# Mutating a helical minibinder against a Sporothrix cyanovirin-N domain-containing protein

Target sequence: MSLFSKGHRVLFGLYMLLCKASAAYSNFTTTCEDPVLHTSRLGHLSLLSASCVTTTEALNSTKSTNSTNSTSSTNNTDSTATPLLHNSTLDLNLCLGIDDSTAVLTWSIYGKFSLYCSSCHVVGRTSLGCSCATLSGVKANSTIDLDSGISNSNGTLSCLGGIGMDN

Starting binder, 71 residues: SSEEEEEQEKLLKEFMKLLKMLMRKKKNGEELDEDDVKKLFRKMQKILMTDNDALHDRLFDFIEEEIEKVQ

A model of the two together, with the target as the first chain:
Amino acid sequence: MSLFSKGHRVLFGLYMLLCKASAAYSNFTTTCEDPVLHTSRLGHLSLLSASCVTTTEALNSTKSTNSTNSTSSTNNTDSTATPLLHNSTLDLNLCLGIDDSTAVLTWSIYGKFSLYCSSCHVVGRTSLGCSCATLSGVKANSTIDLDSGISNSNGTLSCLGGIGMDN
Amino acid sequence: SSEEEEEQEKLLKEFMKLLKMLMRKKKNGEELDEDDVKKLFRKMQKILMTDNDALHDRLFDFIEEEIEKVQ
Repeated sequence: MSLFSKGHRVLFGLYMLLCKASAAYSNFTTTCEDPVLHTSRLGHLSLLSASCVTTTEALNSTKSTNSTNSTSSTNNTDSTATPLLHNSTLDLNLCLGIDDSTAVLTWSIYGKFSLYCSSCHVVGRTSLGCSCATLSGVKANSTIDLDSGISNSNGTLSCLGGIGMDN
Repeated sequence: SSEEEEEQEKLLKEFMKLLKMLMRKKKNGEELDEDDVKKLFRKMQKILMTDNDALHDRLFDFIEEEIEKVQ
């Protein structure tokens, strides 16, 4: 059973059909700044926000930044591409769940970990720790390194099952 | 909320139209516009983030039907 959820199977199939599924989801911390874990409207610590580098060229947005690294008054043009930062917020319930046998946090499409987990907290800068329980009553405390399953997709935080929202 | 339900129904209908268009293109061998795919998934995510389980079931049923058409 696909975690005994029709939603898992259907969403996996849709992602396989419409997305380039060969992309690895990891290492967002290498090209993103100021990652912040914060609470959703429902009070769950489940949202990841960050400012991530894009490779999208700024079409004539500024001439002083087409070869510079930040503001127009900084160094003289030390790069061939101007890094642009794009803000996005990813709801981790789209790609984070628990293992049905161990209650350990794991990457899972439409995993909805907030249904099974409580006492969630930030560990280090980019890890999430929670106390979780399976429906069968197995309990665990675990930590997951968000860098192991989240990537920067041209300025947008992304995981297998989720795409960050702009802002 | 009757206003919330109306907005959710509109969101599902918009998703359904976009998915049908993308699946038609996929079946015909046409390339998909990445912006349209991104828009589709963002609409889906908004539906999934509601507390409306019946809406989620309708979403999953519709997706399954459309996937089967492309096989």

The site on this Sporothrix protein centered on a largely hydrophobic helical stretch, including Val10, Leu11, Leu14, Tyr15, Leu17 and Leu18, with Lys6 and Arg9 at one end. Leu94, Tyr110 and the loop around Ile163 completed the surface, which the binder met with three helices.

All structures and outcomes here came from computation, and none was measured. Each trial mutated the reference, meaning the best binder up to that point, and was compared with it.

## Trial 1: Positions 32 and 38

Leu32 to Pro with Lys38 to Glu was expected to enhance affinity. Loop residue Leu32 had rested against target Leu18, which proline only grazed. In helix 2, lysine had brushed target Thr156 and Ile163, and glutamate brushed just Ile163. Binder Arg42 also lost its salt bridge to target Asp166. These thinner contacts did not explain the gain, and neither mutation could be credited alone. Both entered the reference.

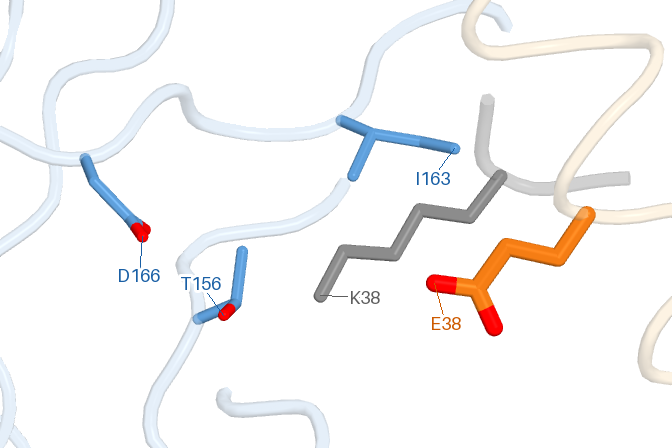
Lys38 to Glu near target Thr156, Ile163 and Asp166, with the old side chain gray, the new one orange and target residues blue. The close-ups each come from a single predicted structure, whose polar contacts are dashed; the text goes by what most predictions agree on, which may be fewer bonds.

## Trial 2: Position 51

Asp51 to Glu was predicted to be neutral. This loop position made no lasting contact with the target with either side chain, and the reference stayed as it was.

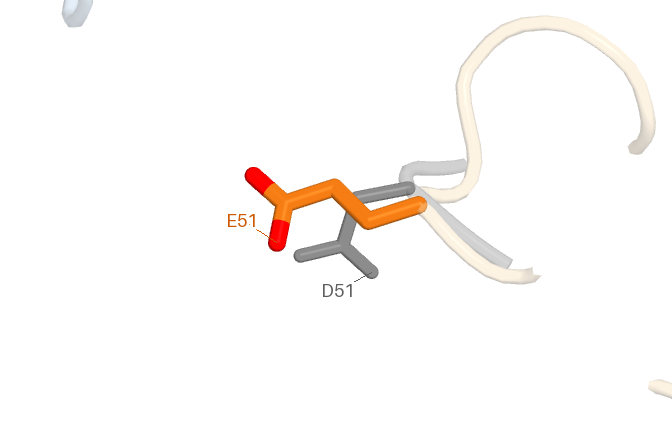
Asp51 to Glu, with no target residue near enough to draw.

## Trial 3: Positions 19, 44, 45 and 56

Leu19 to Glu, Met44 to Lys, Gln45 to Pro and His56 to Met were together predicted to be severely damaging. No reliable binding mode emerged. In helix 2, Met44 had lain against target Leu11 and Tyr15, while Gln45 had hydrogen-bonded to the backbone of target Ile163. Leu19 and His56 had made only glancing contacts. Charge on a hydrophobic face and proline within a helix were both plausible causes.

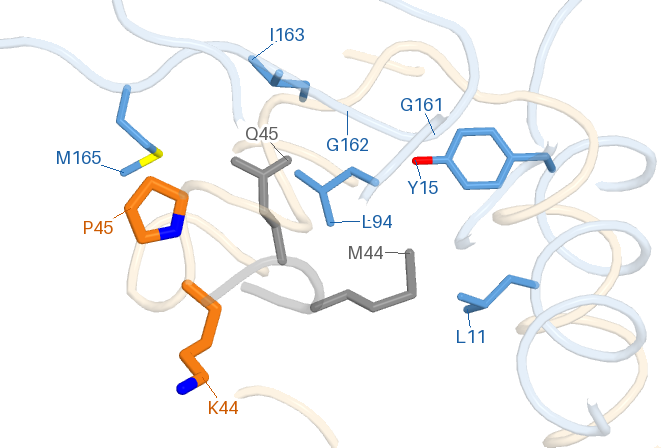
Gln45 to Pro and Met44 to Lys, overlaid on the reference pose, with target Leu11, Tyr15, Leu94 and Ile163.

## Trial 4: Position 57

For Asp57 to Glu, the prediction was essentially unchanged. The longer side chain reached from helix 3 to target Leu3, where aspartate had had no stable partner. Binder Asp53 and Phe60 also met Leu3, and His56 hydrogen-bonded to target Tyr110. The added contacts brought no clear benefit, so the mutation was left out.

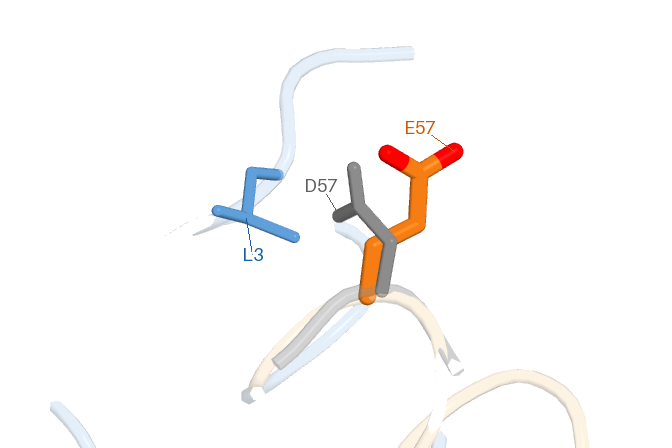
Asp57 to Glu beside target Leu3.

## Trial 5: Positions 45 and 63

Gln45 to Val with Ile63 to Phe came out far behind in the prediction. The complex could not be modelled with confidence. Valine could not supply glutamine's side-chain hydrogen bonding, and a phenyl ring may have been too bulky where Ile63, in helix 3, had fitted against target Val10 and Leu14.

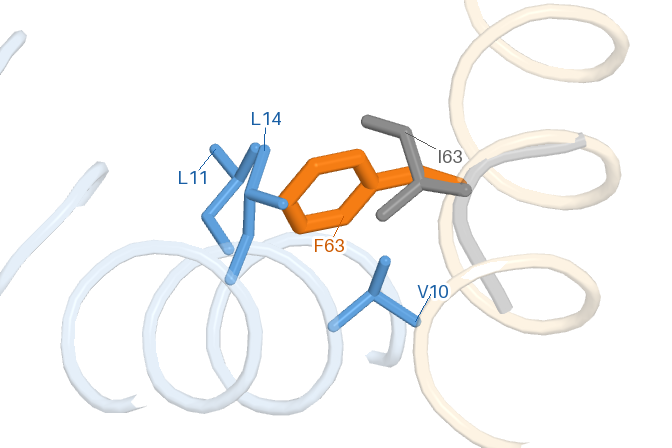
Ile63 to Phe, superposed on the reference pose, with target Val10, Leu11 and Leu14.

## Trial 6: Position 45

Gln45 to His was expected to reduce affinity. Histidine kept glutamine's packing on target Leu94 and Ile163 and the hydrogen bond to the Ile163 backbone. It even added hydrogen bonds to target Tyr15 and the Gly161 backbone. The contacts therefore did not account for the loss; perhaps the rigid ring suited this spot less well than a flexible amide.

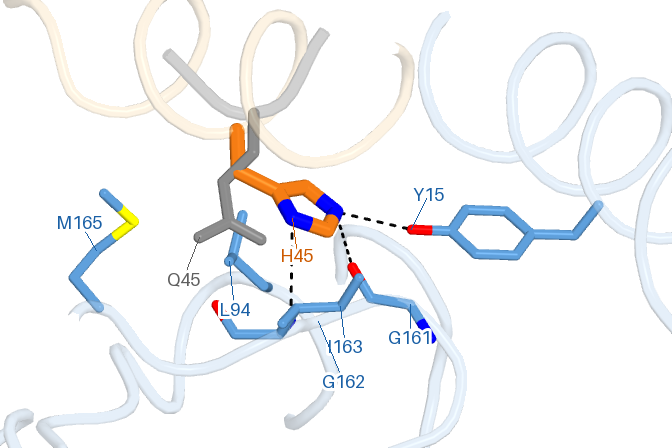
Gln45 to His among target Tyr15, Leu94, Gly161 and Ile163.

## Trial 7: Positions 41 and 64

Combining Phe41 to Tyr and Glu64 to Arg was predicted to be strongly deleterious. In helix 2, tyrosine retained phenylalanine's contacts with target Leu14, Tyr15 and Cys19 but traded Leu18 for Ile163. In helix 3, arginine gave up Glu64's salt bridges to target Lys6 and Arg9. Charge repulsion was a likely contributor, though a hydroxyl in hydrophobic surroundings may also have been costly.

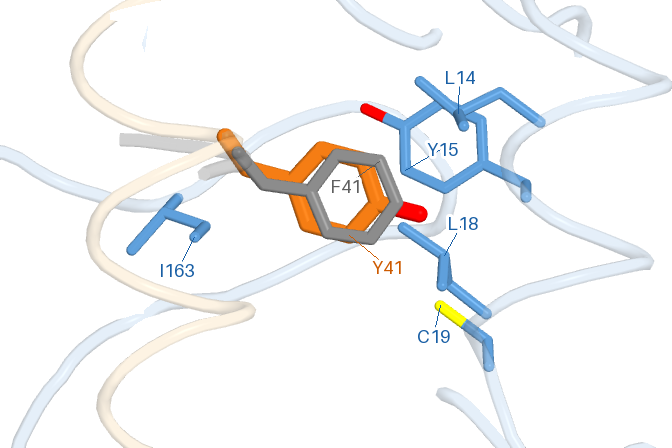
Phe41 to Tyr with target Leu14, Tyr15, Leu18, Cys19 and Ile163.

## Trial 8: Position 45

Gln45 to Ile was expected to reduce affinity sharply. Isoleucine still lay against target Leu94 and Ile163 and added Gly162, but the hydrogen bond to the backbone was gone, and binder Phe41 lost target Leu18. Taken with the histidine result, this suggested that the position needed both polarity and glutamine's slender shape.

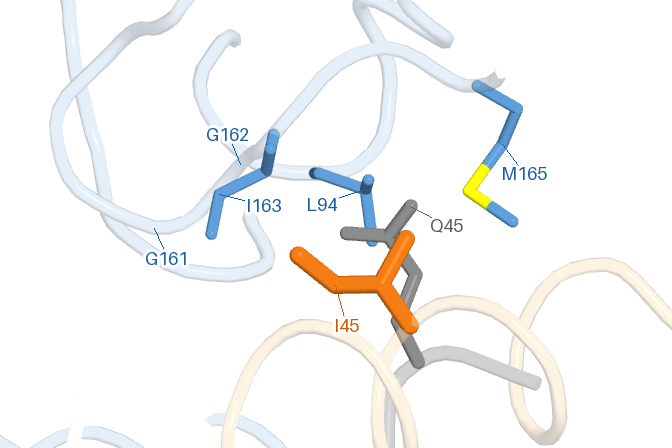
Gln45 to Ile between target Leu94 and the loop carrying Ile163.

## Trial 9: Positions 45 and 48

The prediction put Gln45 to Glu with Leu48 to Ala far behind the reference. No dependable placement was found for the binder. Glutamate has glutamine's shape but lacks its hydrogen-bond donor, and alanine removed most of the helix 2 side chain that had leaned on target Tyr110. Either could have been responsible.

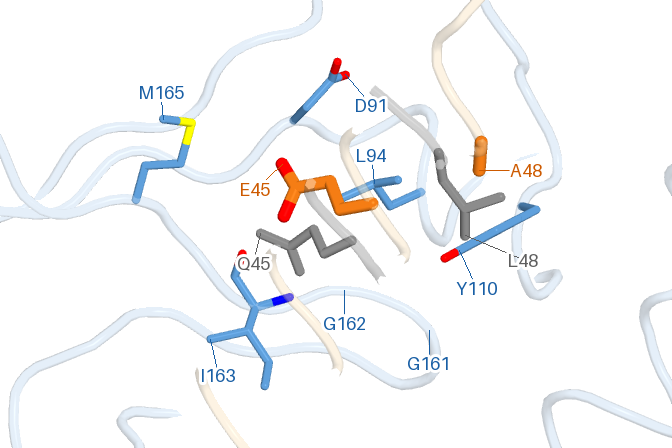
Gln45 to Glu and Leu48 to Ala, with target Leu94, Tyr110 and Ile163.

## Trial 10: Position 48

On its own, Leu48 to Pro was predicted to be highly damaging. The position lost its contact with target Tyr110, which binder Met49 picked up, and Phe41 came off target Leu18. Proline probably distorted helix 2 as well as removing leucine's hydrophobic bulk.

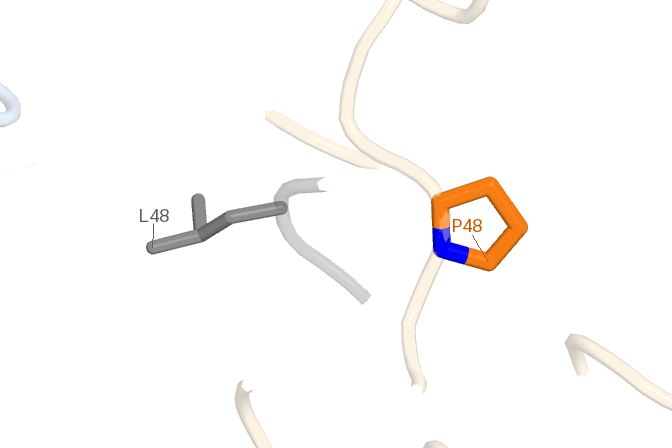
Leu48 to Pro, with the earlier binder overlaid on the new pose and no target residue within drawing range.

## Trial 11: Positions 23 and 67

A large drop in affinity was expected from Met23 to Gly with Ile67 to Tyr. Glycine abandoned methionine's contact with target Leu18 and may have loosened helix 1. In helix 3, tyrosine touched target Gly13 and Leu17 but missed Leu14, which isoleucine had covered. Both mutations thus withdrew packing from the target's leucines, and their effects could not be separated.

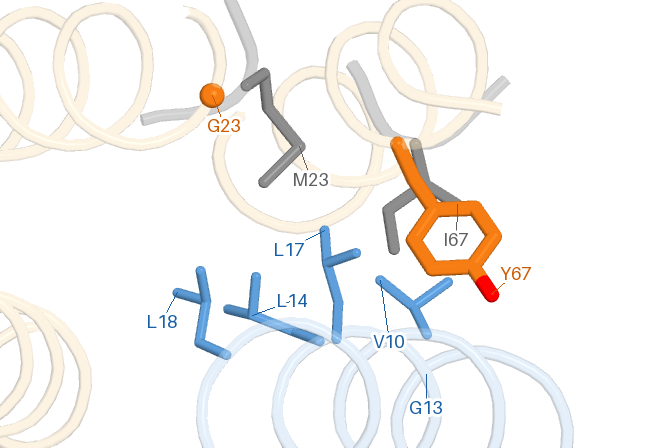
Ile67 to Tyr and Met23 to Gly along target Gly13, Leu14, Leu17 and Leu18.

## Trial 12: Positions 35, 51, 57 and 62

Asp35 to Glu, Asp51 to Glu, Asp57 to Glu and Phe62 to Ala came out ahead in the prediction. Glu57 reproduced the contacts of trial 4 around target Leu3, and Glu51 just reached target Leu42. Positions 35 and 62 had no persistent target contact before or after. Since Glu51 and Glu57 had each been neutral alone, the gain presumably involved the other mutations or the combination. All four were carried forward.

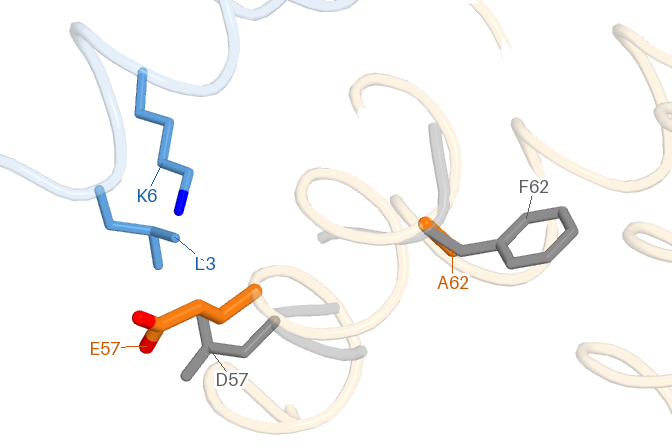
Asp57 to Glu and Phe62 to Ala, with target Leu3 and Lys6.

## Trial 13: Positions 61 and 67

Asp61 to His with Ile67 to Val was predicted to be deleterious. In helix 3, histidine forfeited the salt bridge to target Lys6, and valine touched target Leu17 instead of Leu14. Binder Phe41 and Met44 also lost target Leu18 and Tyr15, respectively. Weaker charge pairing, poorer packing or both could have explained the result.

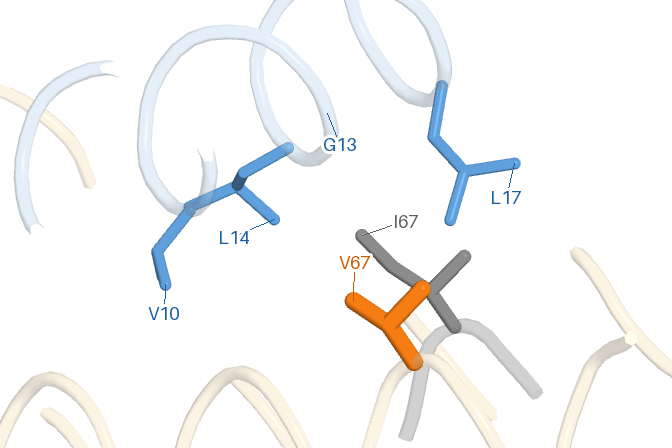
Ile67 to Val near target Val10, Gly13, Leu14 and Leu17.

## Trial 14: Positions 32, 41, 56 and 63

Together, Pro32 to Met, Phe41 to Ala, His56 to Gln and Ile63 to Trp were expected to reduce affinity greatly. The model settled on no trustworthy arrangement. Alanine removed the ring spanning target Leu14, Tyr15, Leu18 and Cys19, while tryptophan may have crowded target Val10 and Leu14. His56's hydrogen bond to target Tyr110 was also at stake, so no single cause could be assigned.

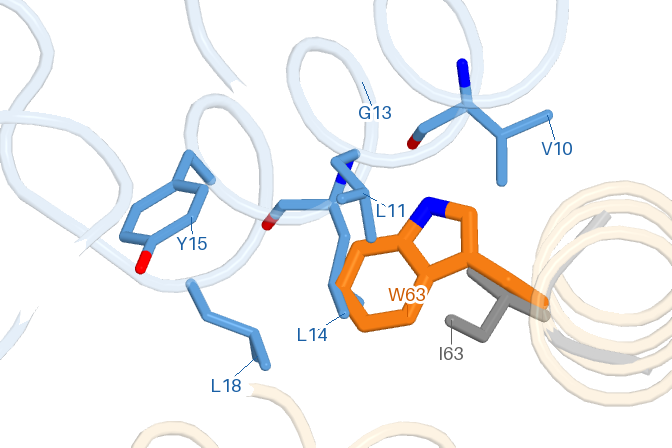
Ile63 to Trp, placed on the reference pose, with target Val10, Leu11 and Leu14.

## Trial 15: Position 26

Lys26 to Leu came out behind in the prediction. Leucine preserved the packing from helix 1 onto target Leu17 and Leu18 but lost lysine's hydrogen bond to the Leu17 backbone, and binder Met44 slipped off target Tyr15. Lysine probably suited this spot by pairing an aliphatic stem with a polar tip.

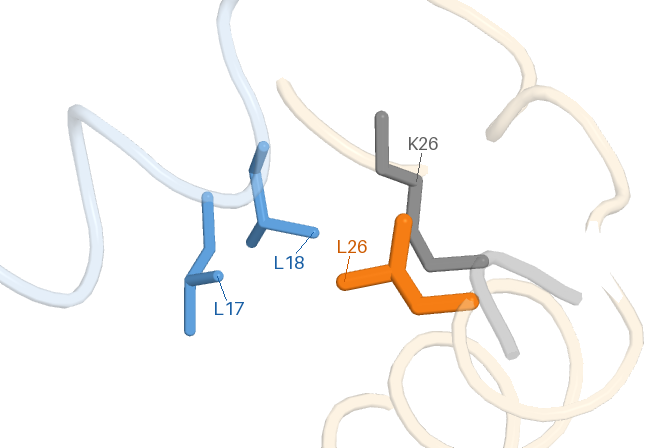
Lys26 to Leu against target Leu17 and Leu18.

## Trial 16: Position 21

Met21 to Lys was predicted to be beneficial. Neither side chain engaged the target steadily from helix 1, but binder Glu57 gained a salt bridge to target Lys6, and Met49 regained contact with target Leu94. The effect was presumably indirect, and the mutation was kept.

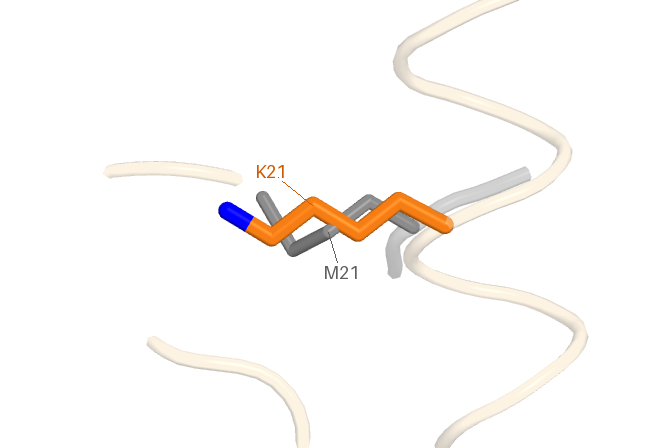
Met21 to Lys, with no target residue close enough to show.

## What the target wants from a binder

The best design came from trial 16, with a confidently modelled interface and a predicted standing far above the start. It carried Lys21, Pro32, Glu35, Glu38, Glu51, Glu57 and Ala62.

Final binder: SSEEEEEQEKLLKEFMKLLKKLMRKKKNGEEPDEEDVEKLFRKMQKILMTENDALHERLFDAIEEEIEKVQ

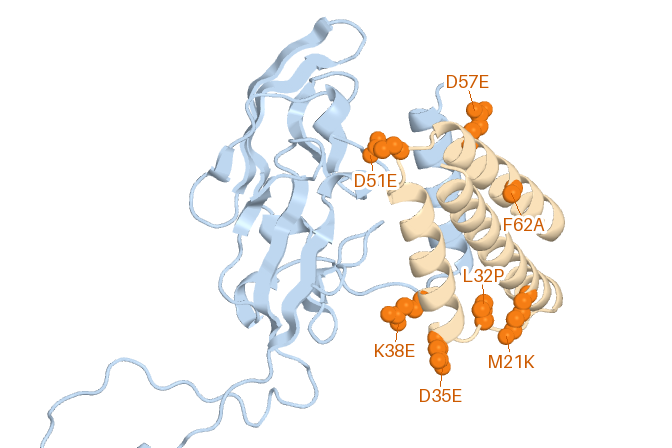
The final complex, with the target pale blue, the binder pale orange and side chains that differ from the start as orange spheres.

The predictions favored keeping a hydrophobic core: binder Phe41, Met44, Phe60, Ile63 and Ile67 along the target stretch from Val10 to Leu18, Met23 on target Leu17 and Leu18, and Leu48 on target Tyr110. They favored hydrogen bonds to the target backbone from Gln45 and Lys26, and acidic side chains at 57, 61 and 64 facing target Lys6 and Arg9. Single mutations supported Gln45, Leu48 and Lys26 directly; the rest depended on combined mutations or modelled contacts.

The predictions argued against proline in helix 2 and against replacing Gln45 or Lys26 with purely hydrophobic residues. Less certainly, they disfavored aromatics at 63 or 67 and the loss of acidic charge at 61 or 64. The computed gains came from peripheral positions while the core residues stayed in place, and extra contacts alone were no guarantee of improvement.